User: The target is an SCP domain-containing protein from Propionibacteriaceae: MNRSGKSLVSTAIASAVLGVASMSAPVASAAVQEMNPQEQEVLRLVNVERAKAGCGPVAENPALASSARAHSTDMAQNNYFSHTSQDGRSPFERMRAAGYTGSRMAENIAAGQPTPAAVMESWMNSAGHRANILNCAYTDLGVGYATGGQYGTYWTQNFGG

The starting binder is a nanobody: QVQLVETGGGSVQAGDSLTLSCAASERISSIYVMGWYRQVPGKEREPVAALWPKYDYTNYADSVEGRFTISRDNAKNTMYLRMSSLKPEDTAVYYCAAIRRGGWPDEIDYWGQGTQVTVSS

Folding the sequences together gives this model.
Amino acid sequence: MNRSGKSLVSTAIASAVLGVASMSAPVASAAVQEMNPQEQEVLRLVNVERAKAGCGPVAENPALASSARAHSTDMAQNNYFSHTSQDGRSPFERMRAAGYTGSRMAENIAAGQPTPAAVMESWMNSAGHRANILNCAYTDLGVGYATGGQYGTYWTQNFGG
Amino acid sequence: QVQLVETGGGSVQAGDSLTLSCAASERISSIYVMGWYRQVPGKEREPVAALWPKYDYTNYADSVEGRFTISRDNAKNTMYLRMSSLKPEDTAVYYCAAIRRGGWPDEIDYWGQGTQVTVSS
Repeated sequence: MNRSGKSLVSTAIASAVLGVASMSAPVASAAVQEMNPQEQEVLRLVNVERAKAGCGPVAENPALASSARAHSTDMAQNNYFSHTSQDGRSPFERMRAAGYTGSRMAENIAAGQPTPAAVMESWMNSAGHRANILNCAYTDLGVGYATGGQYGTYWTQNFGG
Repeated sequence: QVQLVETGGGSVQAGDSLTLSCAASERISSIYVMGWYRQVPGKEREPVAALWPKYDYTNYADSVEGRFTISRDNAKNTMYLRMSSLKPEDTAVYYCAAIRRGGWPDEIDYWGQGTQVTVSS
């Protein structure tokens, strides 16, 4: 085993002006924003209801999740309840701004419910909200849960497909 | 159809307590959510407190948390709002609201007539 020599080489290779250390932005913390337990349970319950209706499941989509979480947080922090955010954007504009590219989009919102089961009960007993959950053409979902504000809790579903 | 009747409003001084009652025409246990809203003239109604009978859960607006308590008496079909440490900014018409089933808060089906609370400094 005589693998010692090369070490000296070489150096002269110098060369490289690779000092472009600049190029590697650190892969910033890989701390991916995970769904919290409330958001996970809403996704699960949505898929329970979709299965009963003969639809395929929806999968968590990062852009829709980001949009939904931001909207719930905005409503909680600024004490309002509306599909239109205070900067004037519609749900669709928020979903596009978050990077969603699907052609179909919808939003359900609710406020005050203490648990995922409570909010799903509310939505499933509302014809408009239920129609979004049971639309078999959707394949993607983002869920946003926030606490605070006048209602104490805020819930957003962003659907896409 | 749920009928809601508020009582207990009145004029008090800052720091006083007052209890509002909301009598319901049906068992509270069959109602999805009941709540209190208030309205200052020229402004939209704003939520104050809510109670989910099935979940035995209550919540409060930030502005009243720690001062107001929502409760119920199932035998009397009555919800209460005990308001303590009242401030002039609590002056409003207080409404009882309910949904039997449906979206909260966007599909509130039933409202009471309102009861005035006036808090003088």

Where do they meet?

Advisor: The nanobody's CDR3 lies against the target's strand at Ala111 and the nearby Phe81, Ser122 and His129. CDR1 and CDR2 cover target Pro114 and the helix bearing Ala118 and Glu121, while the framework meets target Gln150 and Tyr151. Numbering runs sequentially along each chain. All structures and binding outcomes here are computed, not measured.

User: What does Y32F+D106E do?

Advisor: It is a predicted gain and becomes the running best. In CDR1, Phe32 still rests against target Glu121 and Ser122 but lacks the hydroxyl that bonded to Ala118's backbone. In CDR3, Glu106 keeps aspartate's contacts with target Phe81 and His129. This variant alone cannot apportion the credit.

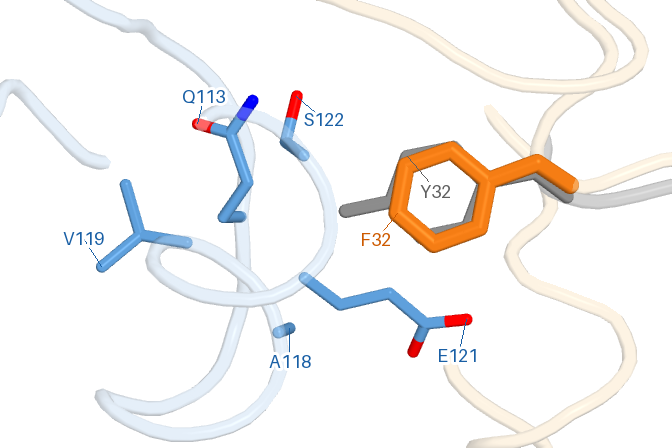
Y32F is shown near target Ala118, Glu121 and Ser122, with the old side chain gray, the new one orange and target residues blue. Dashes in these pictures mark polar contacts in a single prediction; a bond that most other predictions lack is treated as absent in the text.

User: And F32Y+G103T?

Advisor: The calculation disfavors it. Tyr32 regains its bond to target Ala118, and Thr103 in CDR3 hydrogen-bonds to target Ser122 and His129, where glycine made little contact. However, binder Tyr37, Arg101 and Gly102 lose contacts, so the branched threonine may shift the loop.

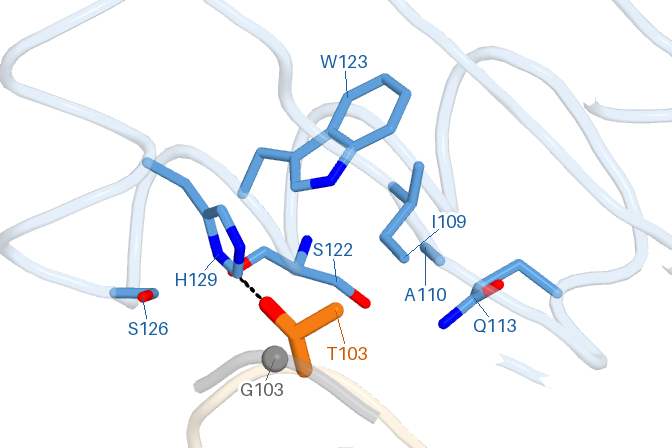
G103T is shown among target Ala110, Ser122 and His129.

User: What about W52Y?

Advisor: A large predicted loss follows. Trp52 in CDR2 lies across target Gly112, Gln113 and Pro114, hydrogen-bonding to Gly112's backbone. With tyrosine, the model finds no reliable placement, perhaps because the smaller ring cannot cover that stretch.

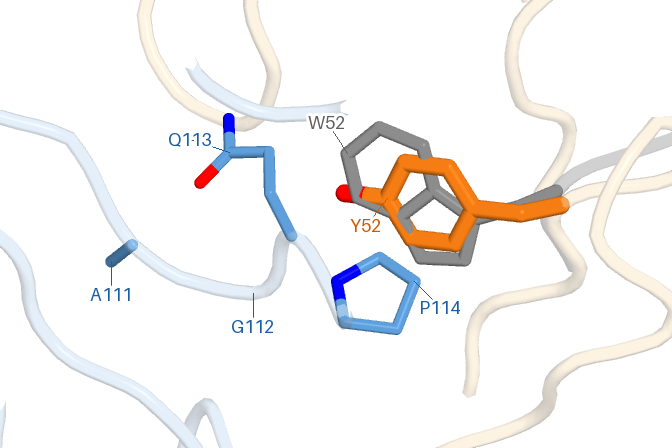
W52Y is shown beside target Gly112, Gln113 and Pro114.

User: How does E106D fare?

Advisor: It is expected to help and is carried forward. Asp106 touches target Phe81 and bonds to His129 as glutamate did, while binder Asn59 loses its bond to target Gly112, so the contacts don't explain the gain. The running best now differs from the start only by Y32F, which isolates that edit as favorable.

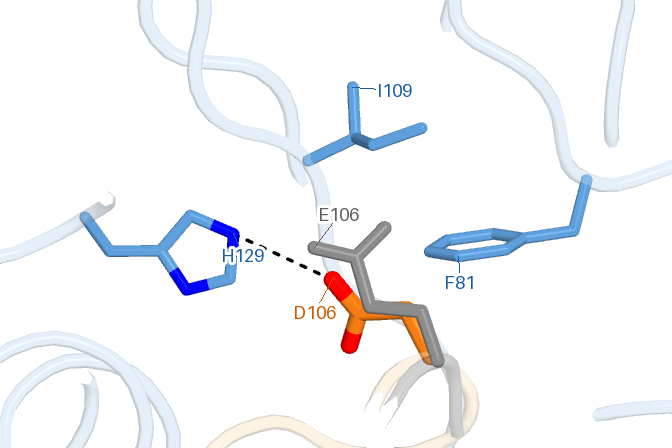
E106D is shown near target Phe81 and His129.

User: What happens with G102S?

Advisor: The variant is far less likely to bind, by the model. Gly102 in CDR3 bonds through its backbone to target Ser122, and serine leaves the binding mode uncertain. The loop may need glycine's small size or unusual backbone angles.

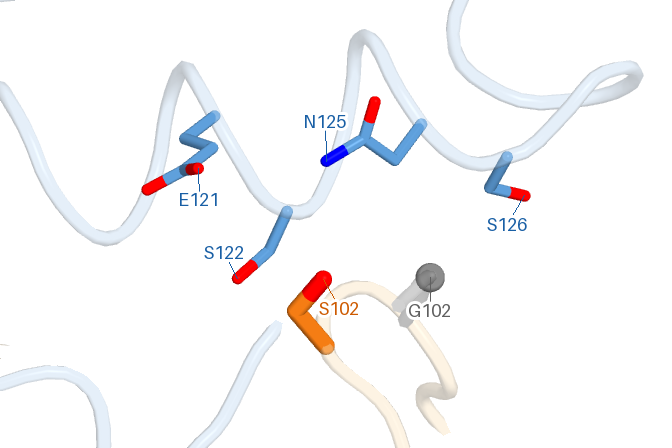
G102S is shown beside target Ser122, Asn125 and Ser126.

User: And F32Y+D106L?

Advisor: This pair is strongly disfavored by the calculation, with no dependable structure. Leucine cannot reproduce Asp106's hydrogen bond to target His129, and Tyr32 reverses a favorable edit beside target Glu121. Either could contribute.

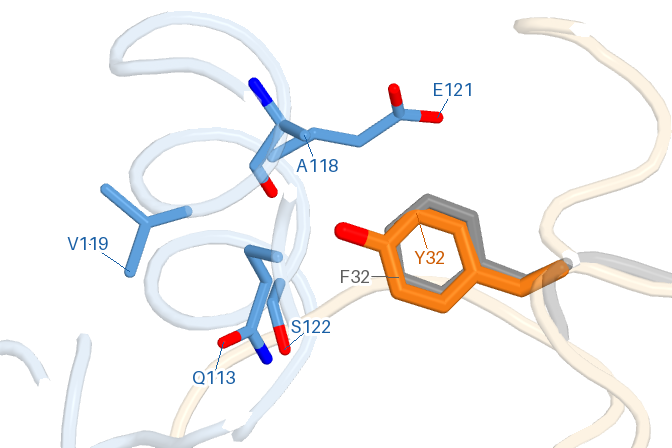
F32Y is laid onto the earlier design's pose, near target Ala118, Glu121 and Ser122.

User: What does P105F do?

Advisor: It is predicted to destabilize the complex greatly. Pro105 in CDR3 nestles among target Phe81, Ala111 and Tyr151. The variant cannot be placed with confidence, possibly because phenylalanine crowds that space and removes proline's restraint on the loop.

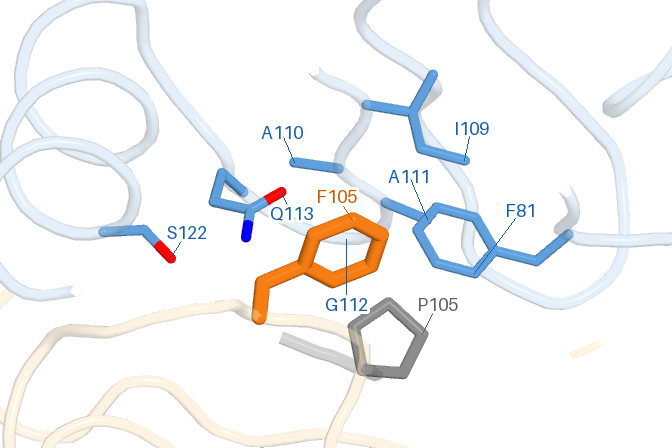
P105F is laid onto the earlier design's pose, near target Phe81 and Ala111.

User: How about Y55M?

Advisor: It is expected to hurt badly. Tyr55 in CDR2 leans on target Pro114 and Ala118 and hydrogen-bonds to Glu121. Methionine offers neither ring nor hydroxyl, which may be why no convincing complex emerges.

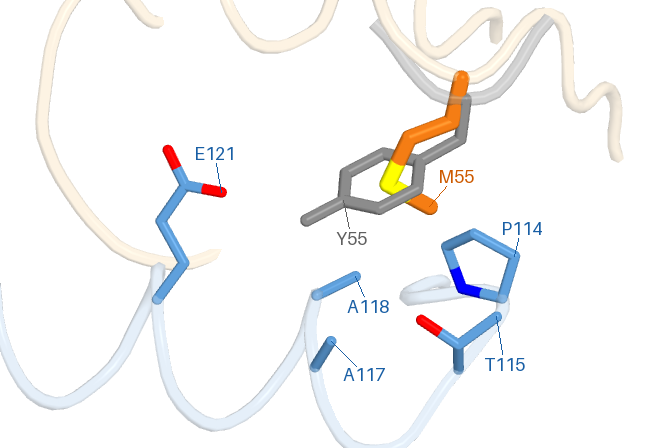
Y55M is laid onto the earlier design's pose, near target Pro114, Ala118 and Glu121.

User: And F32K?

Advisor: That is a predicted loss. Lys32 trades phenylalanine's packing on the target helix for a salt bridge with Glu121. Binder Gly102 switches its bond from target Ser122 to Asn125, and binder Trp104 loses its backbone pairing with target Ala111. The charge pair apparently cannot repay those changes.

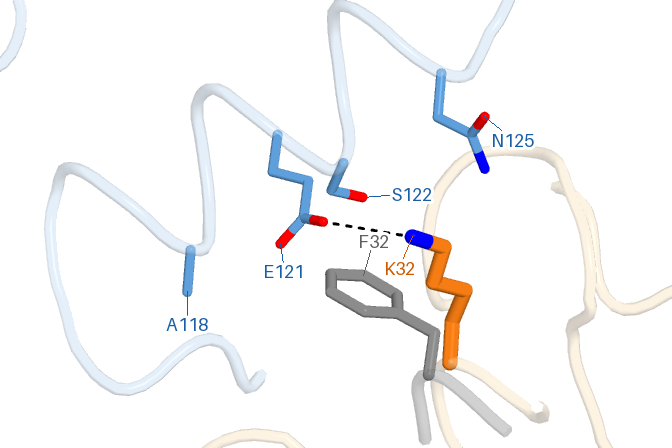
F32K is shown beside target Glu121 and Ser122.

User: What comes of Y57W?

Advisor: The calculation strongly disfavors it. Trp57 in CDR2 keeps tyrosine's contact with target Pro114 and also reaches Ala117 and Ala118. But binder Lys54 loses its salt bridge to target Glu121, and binder Trp52 and Tyr55 give up some earlier packing. The larger ring seems to displace its neighbors.

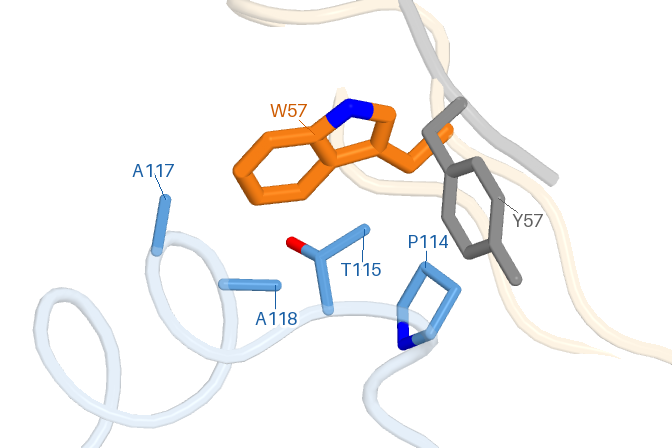
Y57W is shown near target Pro114, Ala117 and Ala118, with the old binder laid onto the new pose.

User: What about Y55K?

Advisor: By the model, it is less likely to bind. Lys55 touches target Glu121 without forming a salt bridge, tyrosine's contacts with target Pro114 and Ala118 vanish, and binder Lys54 loses its own bridge. As with methionine, the missing ring and hydroxyl probably matter.

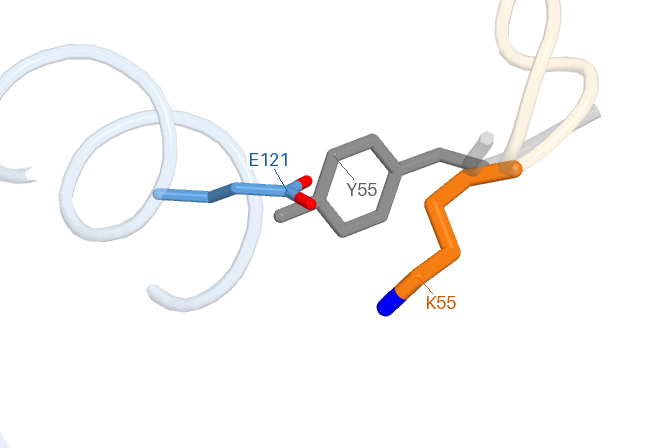
Y55K is shown near target Glu121, with the old binder laid onto the new pose.

User: And Y57H+G103D?

Advisor: Together they are expected to hurt. His57 stays on target Pro114, and Asp103 adds hydrogen bonds to target Gln113 and His129. Yet binder Trp104 loses its backbone pairing with target Ala111. That loss, or partly burying a charge, might outweigh the additions, though neither edit is isolated.

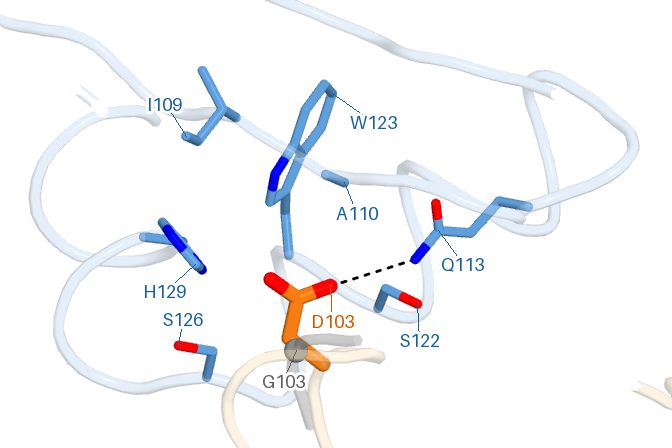
G103D is shown among target Gln113, Ser122 and His129.

User: How does P53L+Y57K compare?

Advisor: The prediction is essentially unchanged, so the running best stays. Binder position 53 makes no lasting target contact either way, and Lys57 rests on target Pro114 as tyrosine did. New contacts between binder Tyr55 and target Ala117 may offset lost CDR3 bonds to target Ser122 and His129.

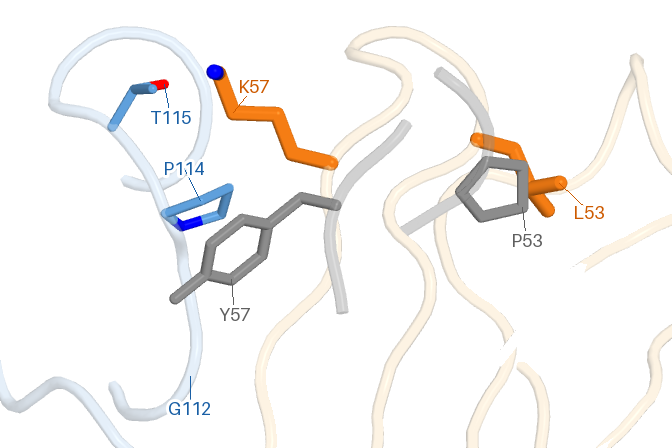
P53L and Y57K are shown with target Gly112, Pro114 and Thr115.

User: What does G102R do?

Advisor: It brings a large predicted loss and no trustworthy placement. Glycine's close backbone approach to target Ser122 may leave no room for a side chain, which would fit the serine result too.

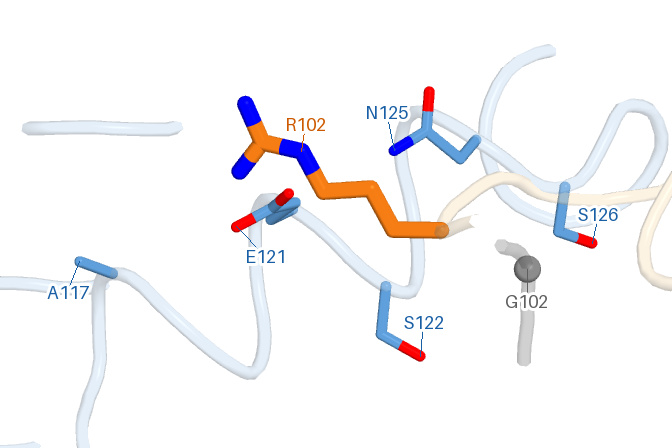
G102R is laid onto the earlier design's pose, near target Glu121, Ser122 and Asn125.

User: And G103N?

Advisor: It is predicted to stabilize the complex greatly and becomes the running best. Where glycine only grazed the target, Asn103 hydrogen-bonds to Ile109's backbone and to Ser122, and rests against His129. Binder Trp104 gains contact with target Tyr151, although binder Asp106 loses its bond to His129. A neutral amide, able to donate and accept hydrogen bonds, seems to suit this polar gap.

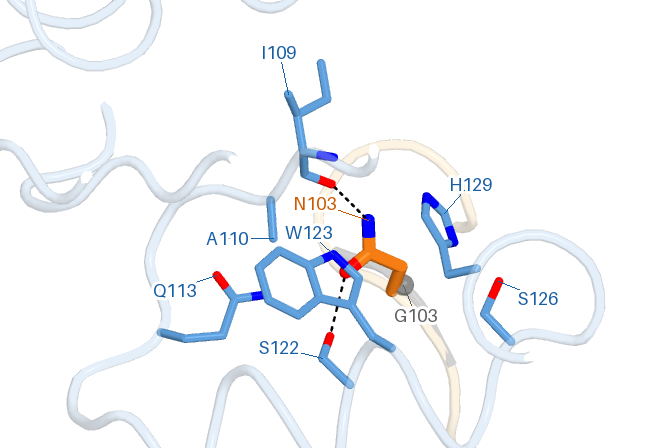
G103N is shown among target Ile109, Ser122 and His129.

User: What about N59L+D106M?

Advisor: The variant is much less likely to bind, by the model, and its position is unresolved. In CDR2, leucine lacks Asn59's amide for bonding to target Tyr151's backbone, while Met106 removes the charge beside target Phe81. Their effects cannot be separated.

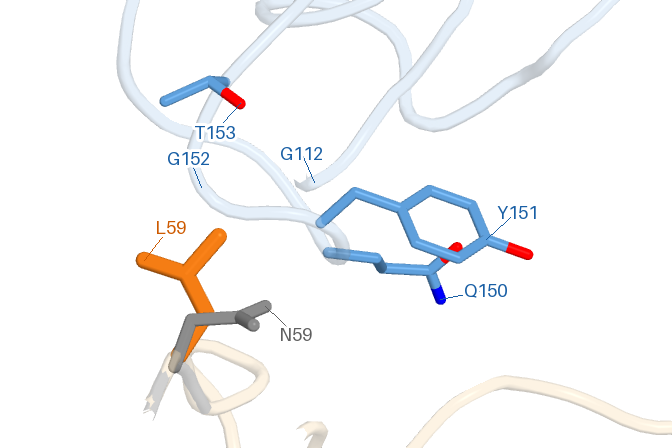
N59L is laid onto the earlier design's pose, near target Gly112 and Tyr151.

User: How does F32K+N103L fare?

Advisor: It is expected to hurt severely, with no reliable complex to inspect. Lys32 is already disfavored on its own, and Leu103, though similar in size to asparagine, cannot make its bonds to target Ile109 and Ser122. Both edits plausibly contribute.

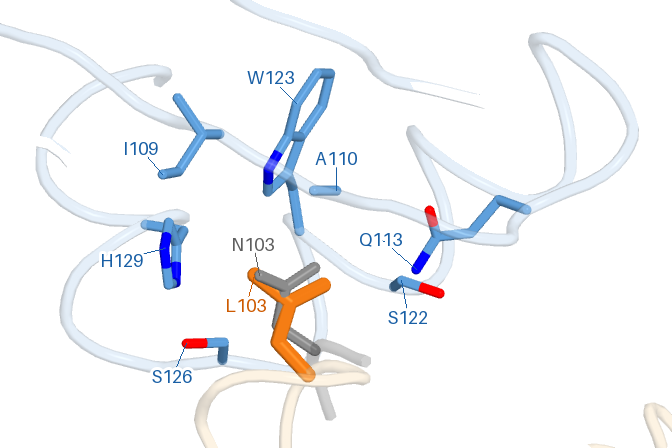
N103L is shown among target Ile109, Ser122 and His129.

User: And W104V?

Advisor: The calculation heavily disfavors it and settles on no clear arrangement. Trp104 in CDR3 touches target Tyr151 and bonds through its backbone to target Ala111, Gln113 and Ser122. Valine has the same backbone atoms, so the large ring may be what holds them in position.

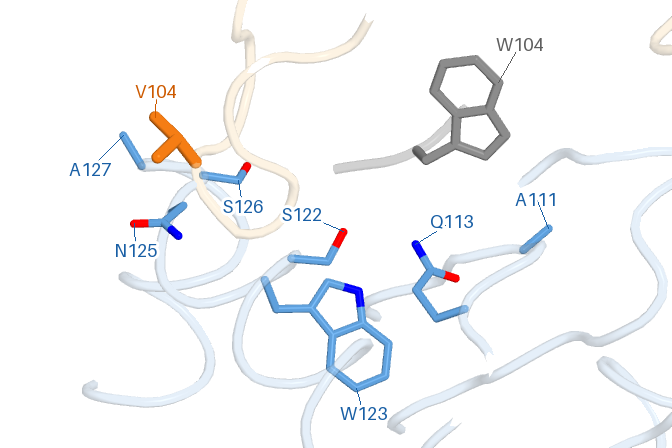
W104V is laid onto the earlier design's pose, near target Ala111, Gln113 and Ser122.

User: Which design is best overall?

Advisor: Y32F+G103N, a large predicted gain over the start, with a confidently modelled interface: QVQLVETGGGSVQAGDSLTLSCAASERISSIFVMGWYRQVPGKEREPVAALWPKYDYTNYADSVEGRFTISRDNAKNTMYLRMSSLKPEDTAVYYCAAIRRGNWPDEIDYWGQGTQVTVSS

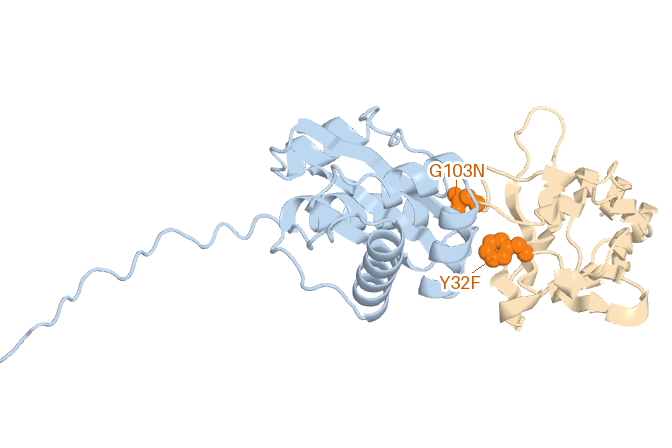
The whole final complex is shown with the target pale blue, the binder pale orange and the Y32F and G103N side chains as orange spheres.

User: What does this target want from a binder?

Advisor: The predictions favor a CDR3 fitted closely between the target's Ile109 to Ala111 strand and its Ser122 helix. In the binder, that means glycine at 102, a neutral amide at 103, tryptophan at 104 and proline at 105. Aspartate is preferred to glutamate at 106, at least alongside Gly103.

Around that core, they favor binder aromatics: Phe32 against the helix, and Trp52 and Tyr55 around target Pro114. The best design also keeps binder Lys54 paired with target Glu121, and binder Tyr37, Pro47 and Asn59 against target Tyr151. Binder positions 53 and 57 appear more tolerant, though not of tryptophan at 57.

The predictions argue against adding a side chain at 102, shrinking Trp52 or Trp104, or trading the rings at 32 and 55 for lysine. Variants with hydrophobic replacements at 59, 103 or 106 also fare poorly, although each includes another edit. Extra contacts tend not to help when they cost the backbone pairing with target Ala111 or the existing salt bridge to target Glu121.